Fitting an antibody to a Pseudomonas DUF2846 domain-containing protein

This site on a Pseudomonas DUF2846 domain-containing protein poses a mixed chemical problem. Aromatic rings, prolines and valines lie among acidic and basic side chains, largely on loops, so a binder has to cover greasy surface without leaving buried charges unpaired.

Target sequence: MKSIPALLLMLLLAGCGHTSSSQPYFEPPAPPQGKALVYMMRTQVIQGSFYDSVFSINDSAVVGLNDKTYSWVLVSPGLHKVSAGPRPHPRNVFLTLSVEPGKEYFVEYTQEYAAEMVRVRDAKDGKAMVKGYSYIPVK

Starting antibody Fv: VH: QVQLQESGPGLVKPSQTLSLTCSFSGFSLDRVEVGVGWIRQPSGKGLEWLAHIKLHDRKNYNPSLKSRLTISKDTSKNQVSLKITSVTAADTAVYFCARLIISKYKFDSWGQGTLVTVSS VL: DIQMTQSTSSLSASVGDRVTITCRASQSIDDRLNWYQQKPGKAVKLLIYWADYLQSGVPSRFSGSGSGTDYTLTISSLQQEDFATYFCQQHYSFPFTFGQGTKLEIK

Computed backbone of the complex, before any changes:
């Protein structure tokens, strides 16, 4: 995938100083046979709202998300470590996700009572939330 | 080996635009975990963060200077540029560029700096 | 803006001394603090990030500690090459801000 939709140019004209590359919601393609979708998403946070939360899968950085943005990747079935947030290992927040083929998973970074969290959201709720979020491409 | 080097005009007249270029090697701005920032130091004073830029042209500016600053990148040339409009003597400083590790919020490699003097 | 205060602007010490340099934030910054070393004519060097993590390639005589508003850089046995100016920097909120520096000089 090498093109950015034309809608991105309209958002760039809005004059926000820190969201120039974000896009409206983008429905991912259905996963190829034997793969699954893992959505990564970030809520609006109070502390560090201007920072990216860098999501990593199996300790490999995938995407930096800011408030109310999301992305997704295709993964093979099995166990995957999903981590986010700026704190260095081993104080970073993470979870282990058991992935089955053909399924969608929603992993959320948020803050509650100043504590960083990553958690799996129910797929119905996760999907509804990301439809209101801006898309950041994985690179 | 990560290396960064600043280049600039040395001397700029008041009211003109100051243009700076950071050329770097040993990393690329096409990866999610890195950015490049600009920090300046007036003579005998502390360091002041100005701006940084990262993947997808995402950027942040020091709010006190935001109306005068423009940061941009050329990923294919491994270059980041900073422009400061309407300069005054208060913009006289050594200007550094540095690699920002986004995932850990640290400036882990710095250039040696370039002096810019604003004088009539 | 979060003000970072290094109460000591200059500190004299001898090789072999244990040296501490302090930094105070105007509000709690939740360990979002880095330490840098600056020598004339040389690139600034990162020493400590996130209050107490040692940057790769930095000698183990350097350590960081503190929490909340109060942070400390410690050099356990001062070496000749450690005479420099030391800055703290917060990354809790924009703008990123630095302390004014502590110059470590030969006694």
């Amino acid at each position: 995938m090498k093109s950015i939709p034309a809608l991105l140019l309209m958002l760039l004209l809005a004059g926000c100083g820190h969201t120039s590359s974000s896009q409206p919601y983008f429905e991912p393609p259905a996963p190829p046979q034997g793969k699954a979708l893992v959505y990564m998403m970030r809520t609006q946070v109070i502390q560090g709202s201007f920072y990216d939360s860098v999501f990593s899968i199996n300790d490999s950085a995938v995407v930096g998300l800011n408030d109310k943005t999301y992305s997704w990747v295709l993964v093979s079935p099995g166990l995957h470590k999903v981590s986010a947030g700026p704190r260095p290992h081993p104080r970073n927040v993470f979870l282990t996700l058991s992935v089955e083929p053909g399924k969608e998973y929603f992993v959320e970074y948020t803050q509650e009572y100043a504590a960083e969290m990553v958690r799996v959201r129910d797929a119905k709720d996760g999907k509804a939330m990301v439809k209101g979020y801006s898309y950041i491409p994985v690179k | 080996q990560v290396q960064l080097q600043e280049s600039g005009p040395g001397l700029v007249k008041p009211s003109q635009t100051l243009s700076l270029t950071c050329s770097f090697s040993g990393f690329s701005l096409d990866r999610v975990e890195v950015g490049v920032g600009w920090i300046r130091q007036p003579s005998g004073k502390g360091l002041e963060w100005l701006a940084h830029i990262k993947l997808h042209d995402r950027k942040n500016y020091n709010p006190s200077l935001k109306s005068r600053l423009t940061i941009s990148k050329d990923t294919s040339k491994n270059q980041v540029s900073l422009k400061i409009t309407s300069v005054t003597a208060a913009d006289t400083a050594v200007y550094f560029c540095a690699r920002l590790i986004i995932s850990k919020y640290k400036f882990d490699s710095w250039g040696q700096g370039t002096l810019v003097t604003v004088s009539s | 803006d979060i003000q970072m205060t290094q109460s000591t602007s200059s500190l004299s010490a001898s090789v072999g001394d244990r040296v501490t340099i302090t930094c105070r934030a105007s509000q709690s910054i939740d360990d979002r603090l880095n330490w840098y070393q600056q020598k004339p004519g040389k690139a600034v060097k990162l020493l400590i990030y996130w209050a107490d993590y040692l940057q790769s390639g930095v000698p183990s005589r350097f350590s960081g500690s503190g929490s909340g508003t109060d942070y400390t850089l410690t050099i356990s046995s001062l070496q000749q090459e450690d005479f420099a100016t030391y800055f703290c920097q917060q990354h809790y909120s924009f703008p990123f801000t630095f302390g004014q520096g502590t110059k470590l000089e030969i006694k």

Residues are numbered sequentially along each chain. All structures and binding effects here are predicted by a model, and none is an experimental result.

At the start, the heavy chain meets target D52, a strand around target V63 and the target's C-terminal tail. The light chain covers target F50, Y51 and the loop from P86 to R91. Each mutant is built on and compared with the current lead, initially this design.

What does light-chain H91L do?

Prediction: The modelled interaction gets much weaker. In CDR-L3, H91 hydrogen-bonds through its backbone to target Y51, whereas the mutant cannot be placed reliably on the target. Leucine has the same backbone groups, so the histidine ring may matter for positioning the loop.

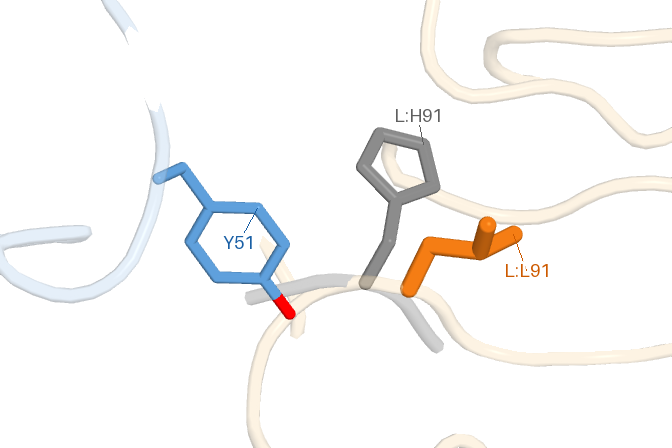
Light-chain H91L beside target Y51, with the old side chain in gray, the new one in orange and the target in blue. Each close-up shows one of several predicted models, with close polar atoms joined by dashes; only those that persist from model to model count as bonds in the text.

How does light-chain H91V fare?

Prediction: It comes out far behind in the prediction. No dependable binding arrangement emerges, leaving the fate of the bond to target Y51 unknown. Valine and leucine differ in size and branching, which suggests that the trouble is their shared lack of a flat, polar ring.

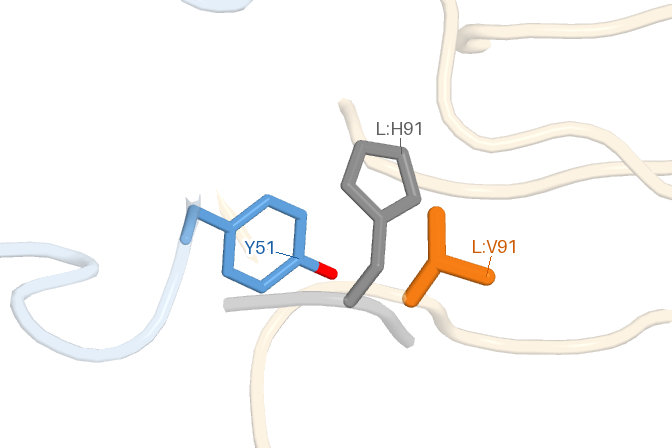
Light-chain H91V beside target Y51.

What follows from heavy-chain N60Y + light-chain R32S?

Prediction: The pair is expected to reduce affinity sharply. N60 in CDR-H2 has no stable target contact, and R32 in CDR-L1 only grazes target G48, Y51, P86 and E116. The mutant's placement is uncertain, and such faint contacts neither explain the loss nor identify the substitution responsible.

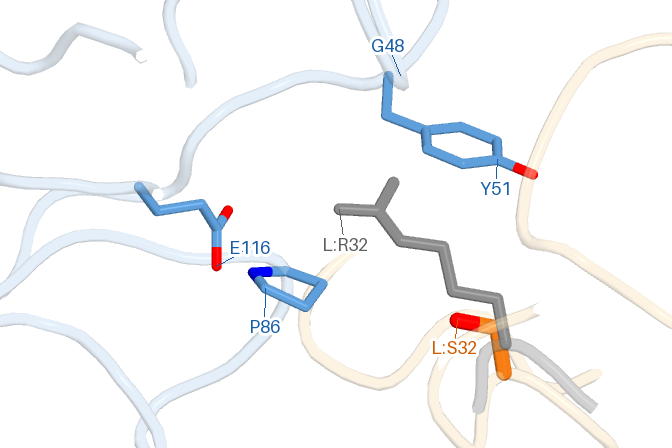
Light-chain R32S with target G48, Y51, P86 and E116.

What is the effect of light-chain D30W?

Prediction: It is predicted to be very harmful. D30 in CDR-L1 holds target R87 with a salt bridge and a backbone hydrogen bond; with tryptophan, the model finds no convincing complex. Replacing the arginine's negative partner with a bulky neutral ring is a likely cause.

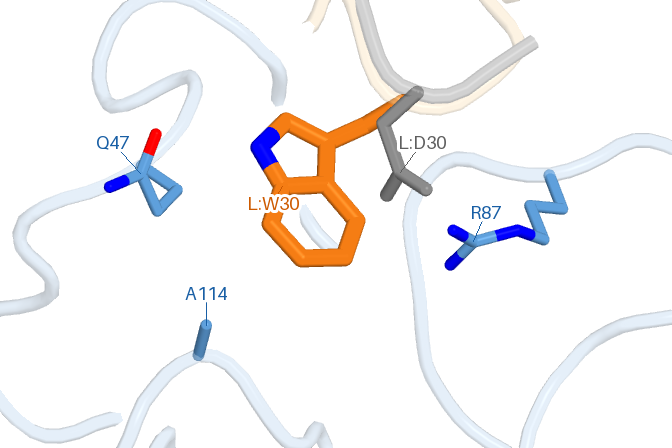
Light-chain D30W with target Q47, R87 and A114.

How does binding respond to heavy-chain Y105D?

Prediction: The modelled interaction gets weaker. Y105 in CDR-H3 rests against target Y51 and P86 and hydrogen-bonds to the backbone of target D52. Aspartate hardly reaches the first two and loses the bond, while light-chain Y92 loses its backbone bond to target Y51. A short acid probably cannot fill the space between these rings.

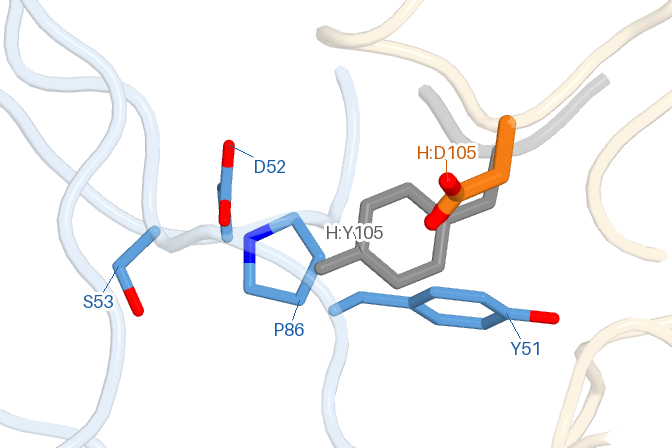
Heavy-chain Y105D with target Y51, D52, S53 and P86.

What happens with heavy-chain G35A?

Prediction: It is expected to enhance affinity, and the mutant becomes the current lead. Neither residue at this CDR-H1 position makes lasting contact with the target. The only new feature puts light-chain R32 near the like-charged target R87, so contacts do not explain the gain. Alanine may steady the antibody by restricting its backbone.

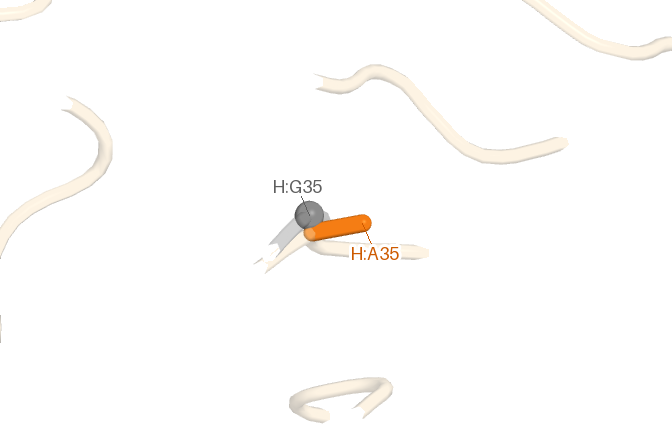
Heavy-chain G35A, with no target residue near enough to draw.

Where does heavy-chain L55D + light-chain H91M land?

Prediction: It lands far behind in the prediction. Beforehand, L55 in CDR-H2 leans on target K139 and light-chain H91 bonds to target Y51; afterwards, no trustworthy arrangement shows whether aspartate pairs with the lysine. Another nonpolar replacement of the histidine could account for the loss, although L55D may contribute.

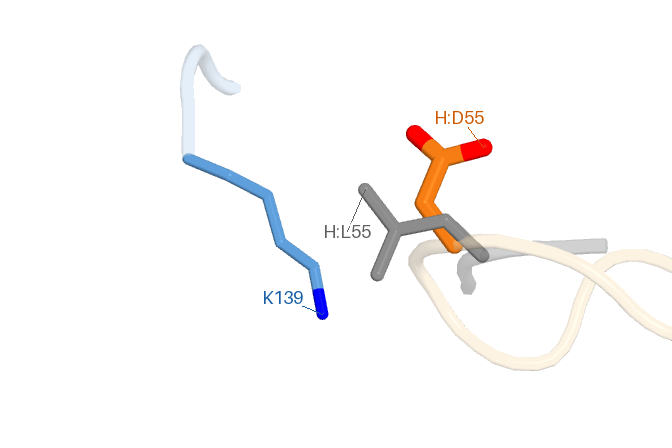
Heavy-chain L55D beside target K139.

What comes of heavy-chain R58K + light-chain D31N?

Prediction: Together they are predicted to diminish binding greatly. R58 in CDR-H2 forms a salt bridge with target D52 and a hydrogen bond to the backbone of target G64, while D31 in CDR-L1 only brushes target R87. The mutant has no reliable placement. Lysine keeps the charge but may fail to span both partners as arginine's forked tip does, though the two substitutions are not tested separately.

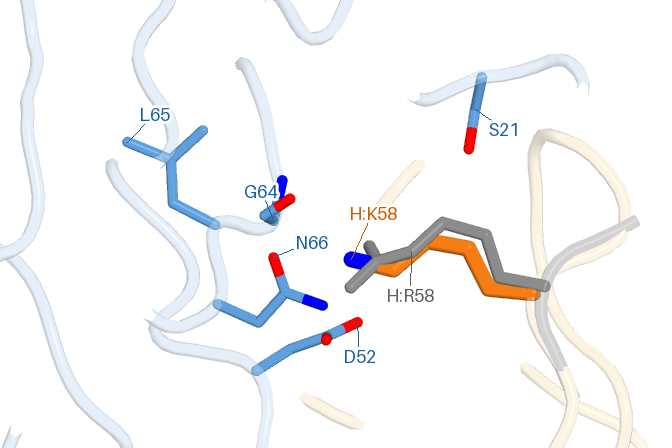
Heavy-chain R58K laid onto the earlier design's pose, with target S21, D52, G64, L65 and N66.

How does heavy-chain H56L + light-chain D30Y compare?

Prediction: A large drop in affinity is expected. H56 in CDR-H2 touches target S21, P137 and K139 and hydrogen-bonds to the P137 backbone, while light-chain D30 pairs with target R87. The new contacts cannot be read with confidence. Either substitution could be costly, and D30Y echoes the earlier exchange of this acid for an aromatic ring.

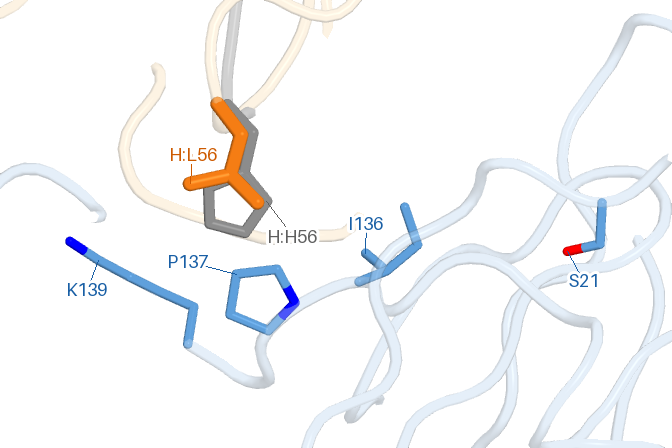
Heavy-chain H56L with target S21, I136, P137 and K139.

What does light-chain Y92D bring?

Prediction: It is predicted to be harmless but brings no clear gain, so it is not kept. Y92 in CDR-L3 both lies against target Q47 and hydrogen-bonds to it. Aspartate gives up the packing, still bonds to Q47 and adds a backbone bond to target Y51, while heavy-chain K104 gains contact with target R87. These changes may roughly cancel.

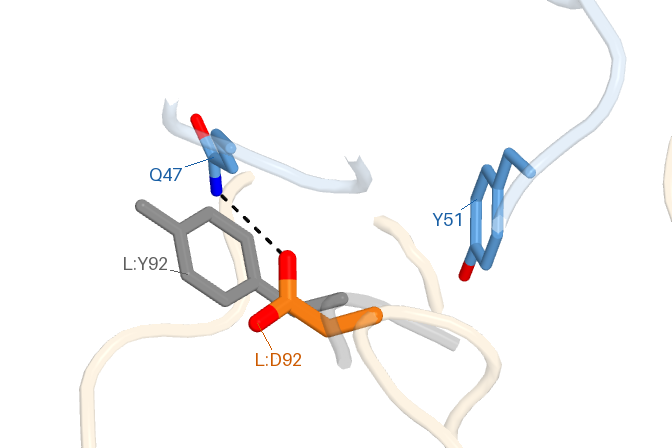
Light-chain Y92D with target Q47 and Y51.

What is the outcome of heavy-chain K59T?

Prediction: The modelled interaction stays about the same, and the current lead stands. K59 in CDR-H2 skims target H18, and threonine is similarly peripheral beside target G17, H18 and T19. Neither side chain seems to contribute much.

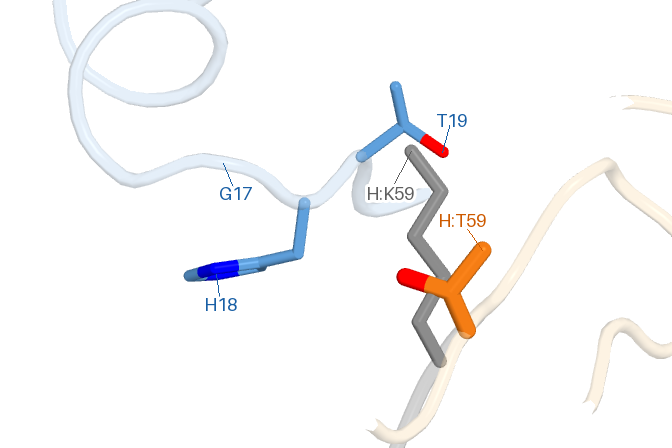
Heavy-chain K59T with target G17, H18 and T19.

How does heavy-chain V32Y affect binding?

Prediction: It is predicted to diminish binding severely. V32 in CDR-H1 nestles against target A61, V62 and V63. Tyrosine instead contacts target V54, V63 and G64 and hydrogen-bonds to target D52. Meanwhile, heavy-chain H56 loses its packing against target S21 and its bond to target P137, and heavy-chain I102 leaves target V54. The larger ring seems to win a local bond by displacing its neighbours.

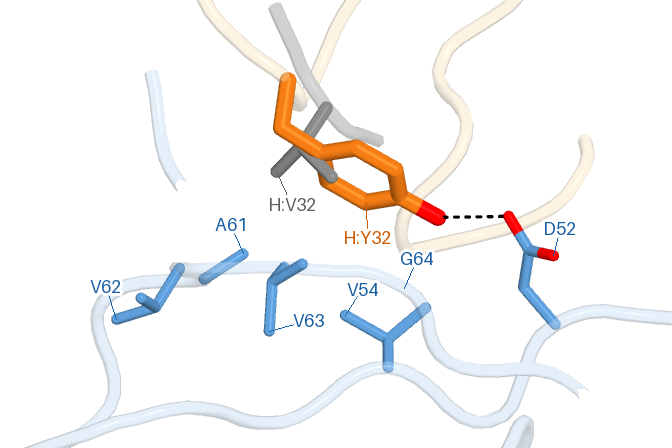
Heavy-chain V32Y with target D52, V54 and A61 through G64.

What about heavy-chain D57S + light-chain R32E?

Prediction: The modelled interaction gets far weaker. D57 in CDR-H2 has no persistent target contact. In the current lead, light-chain R32 sits near target R87 but also forms a salt bridge with target E116, so reversing its charge might relieve one repulsion only to create another. This remains a guess, since the mutant's placement is unresolved, although both pairs that remove this arginine fare badly.

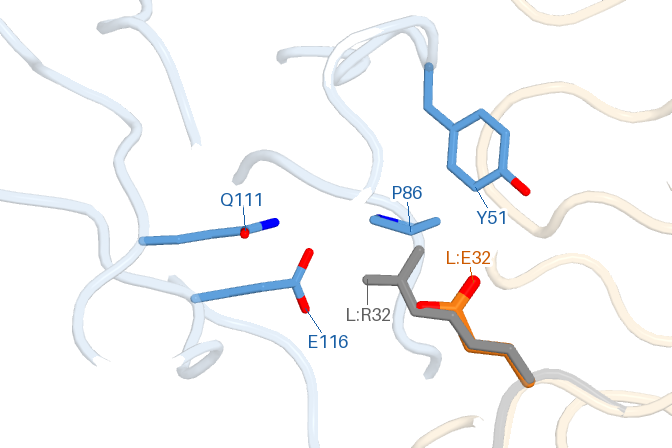
Light-chain R32E laid onto the earlier design's pose, with target Y51, P86, Q111 and E116.

What results from light-chain F94L?

Prediction: It is predicted to boost binding, and it joins heavy-chain G35A in the current lead. F94 in CDR-L3 contacts target F50 and Y51, whereas leucine contacts only F50. However, light-chain H91 gains a further hydrogen bond to target Y51, and light-chain F96 now meets target F50. The smaller hydrophobic side chain may let the loop settle more closely around the two rings.

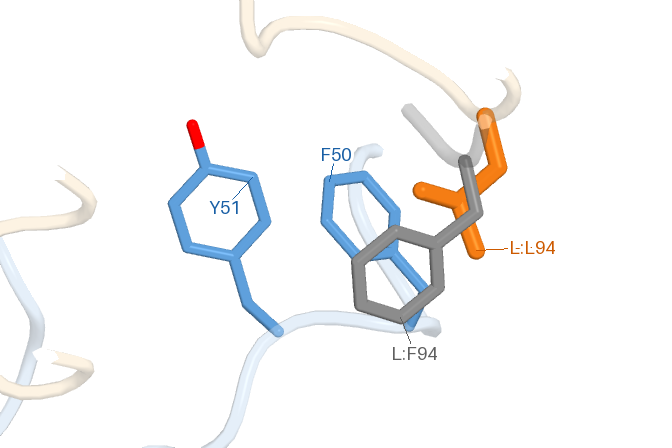
Light-chain F94L with target F50 and Y51.

How does heavy-chain K104Y + light-chain D30N perform?

Prediction: This mutant is expected to reduce affinity and is set aside. K104 in CDR-H3 lies against target P88, and tyrosine extends that contact to target R87. Light-chain N30 hydrogen-bonds to R87 but cannot form the salt bridge. Heavy-chain S103 also parts from target V54, and light-chain Y53 loses a bond to the backbone of target H89. The missing charge is a plausible cause, consistent with the other D30 replacements, but K104Y may share the blame.

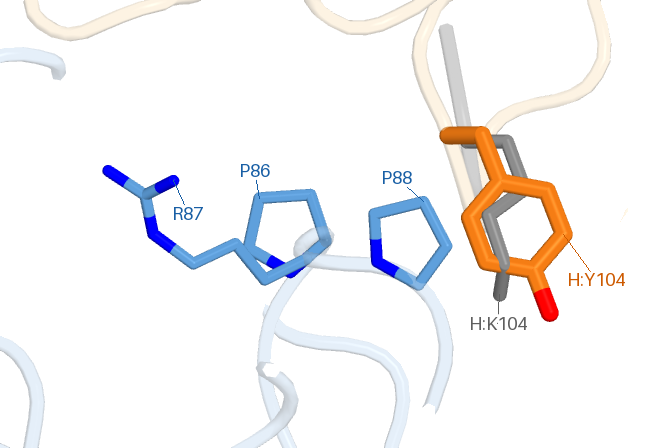
Heavy-chain K104Y with target P86, R87 and P88.

What does heavy-chain H56Y + Y61F do?

Prediction: The pair comes out ahead in the prediction and is carried forward. In the current lead, heavy-chain H56 has only glancing contact with target T19 through S21, I136 and P137. Tyrosine presses against target S21, I136 and P137 and hydrogen-bonds to the P137 backbone, perhaps through its longer reach. Position 61, also in CDR-H2, has no stable target contact before or after. The contacts point to H56Y, but no mutant isolates it.

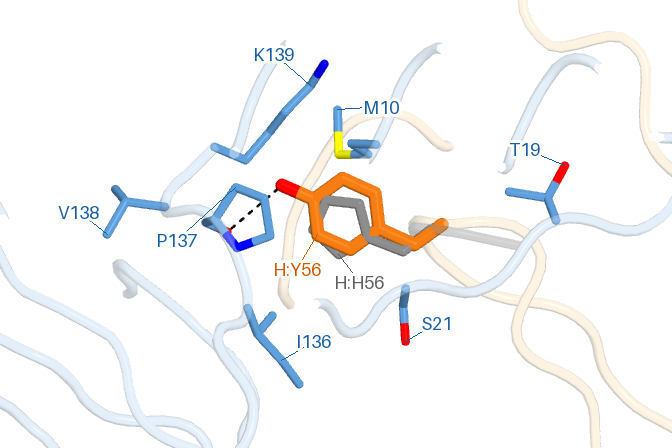
Heavy-chain H56Y with target residues including S21, I136, P137 and K139.

The best design overall carries heavy-chain G35A + H56Y + Y61F and light-chain F94L. It comes out far ahead of the starting antibody in the prediction, and its interface is modelled with confidence.

Final sequence: VH: QVQLQESGPGLVKPSQTLSLTCSFSGFSLDRVEVAVGWIRQPSGKGLEWLAHIKLYDRKNFNPSLKSRLTISKDTSKNQVSLKITSVTAADTAVYFCARLIISKYKFDSWGQGTLVTVSS VL: DIQMTQSTSSLSASVGDRVTITCRASQSIDDRLNWYQQKPGKAVKLLIYWADYLQSGVPSRFSGSGSGTDYTLTISSLQQEDFATYFCQQHYSLPFTFGQGTKLEIK

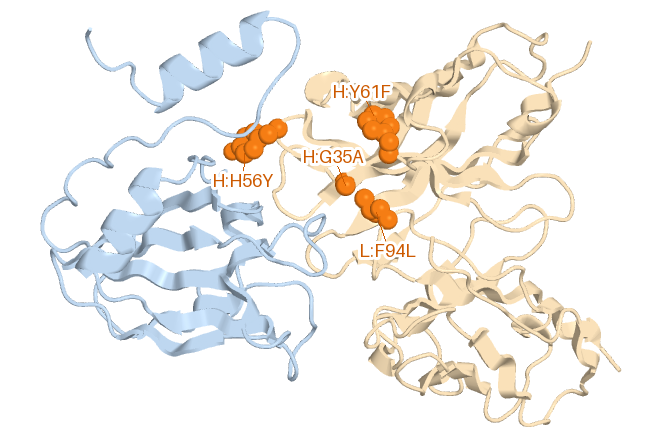
The whole final complex, with the target in pale blue, the binder in pale orange and side chains that differ from the start as orange spheres.

For this target, the predictions favor a close fit around target F50 and Y51: an aromatic ring at heavy-chain 105, histidine at light-chain 91 and leucine over phenylalanine at light-chain 94. They also favor paired charges, with an acid at light-chain 30 for target R87 and, less certainly, arginine at heavy-chain 58 for target D52. Heavy-chain K54 pairs with that same acid, and light-chain Y49, W50, D52 and Y53 line the target loop from P86 to R91, though none of these is varied.

Elsewhere, the predictions favor a compact hydrophobic residue at heavy-chain 32, alanine at heavy-chain 35 and probably tyrosine at heavy-chain 56 against the target's tail. Light-chain 92 and heavy-chain 59 each tolerate the one change tried. The changes to avoid, on these predictions, are aliphatic residues at light-chain 91, loss of the acid at light-chain 30, a short acid at heavy-chain 105, a bulky ring at heavy-chain 32 and, judging only from paired substitutions, removal of light-chain R32.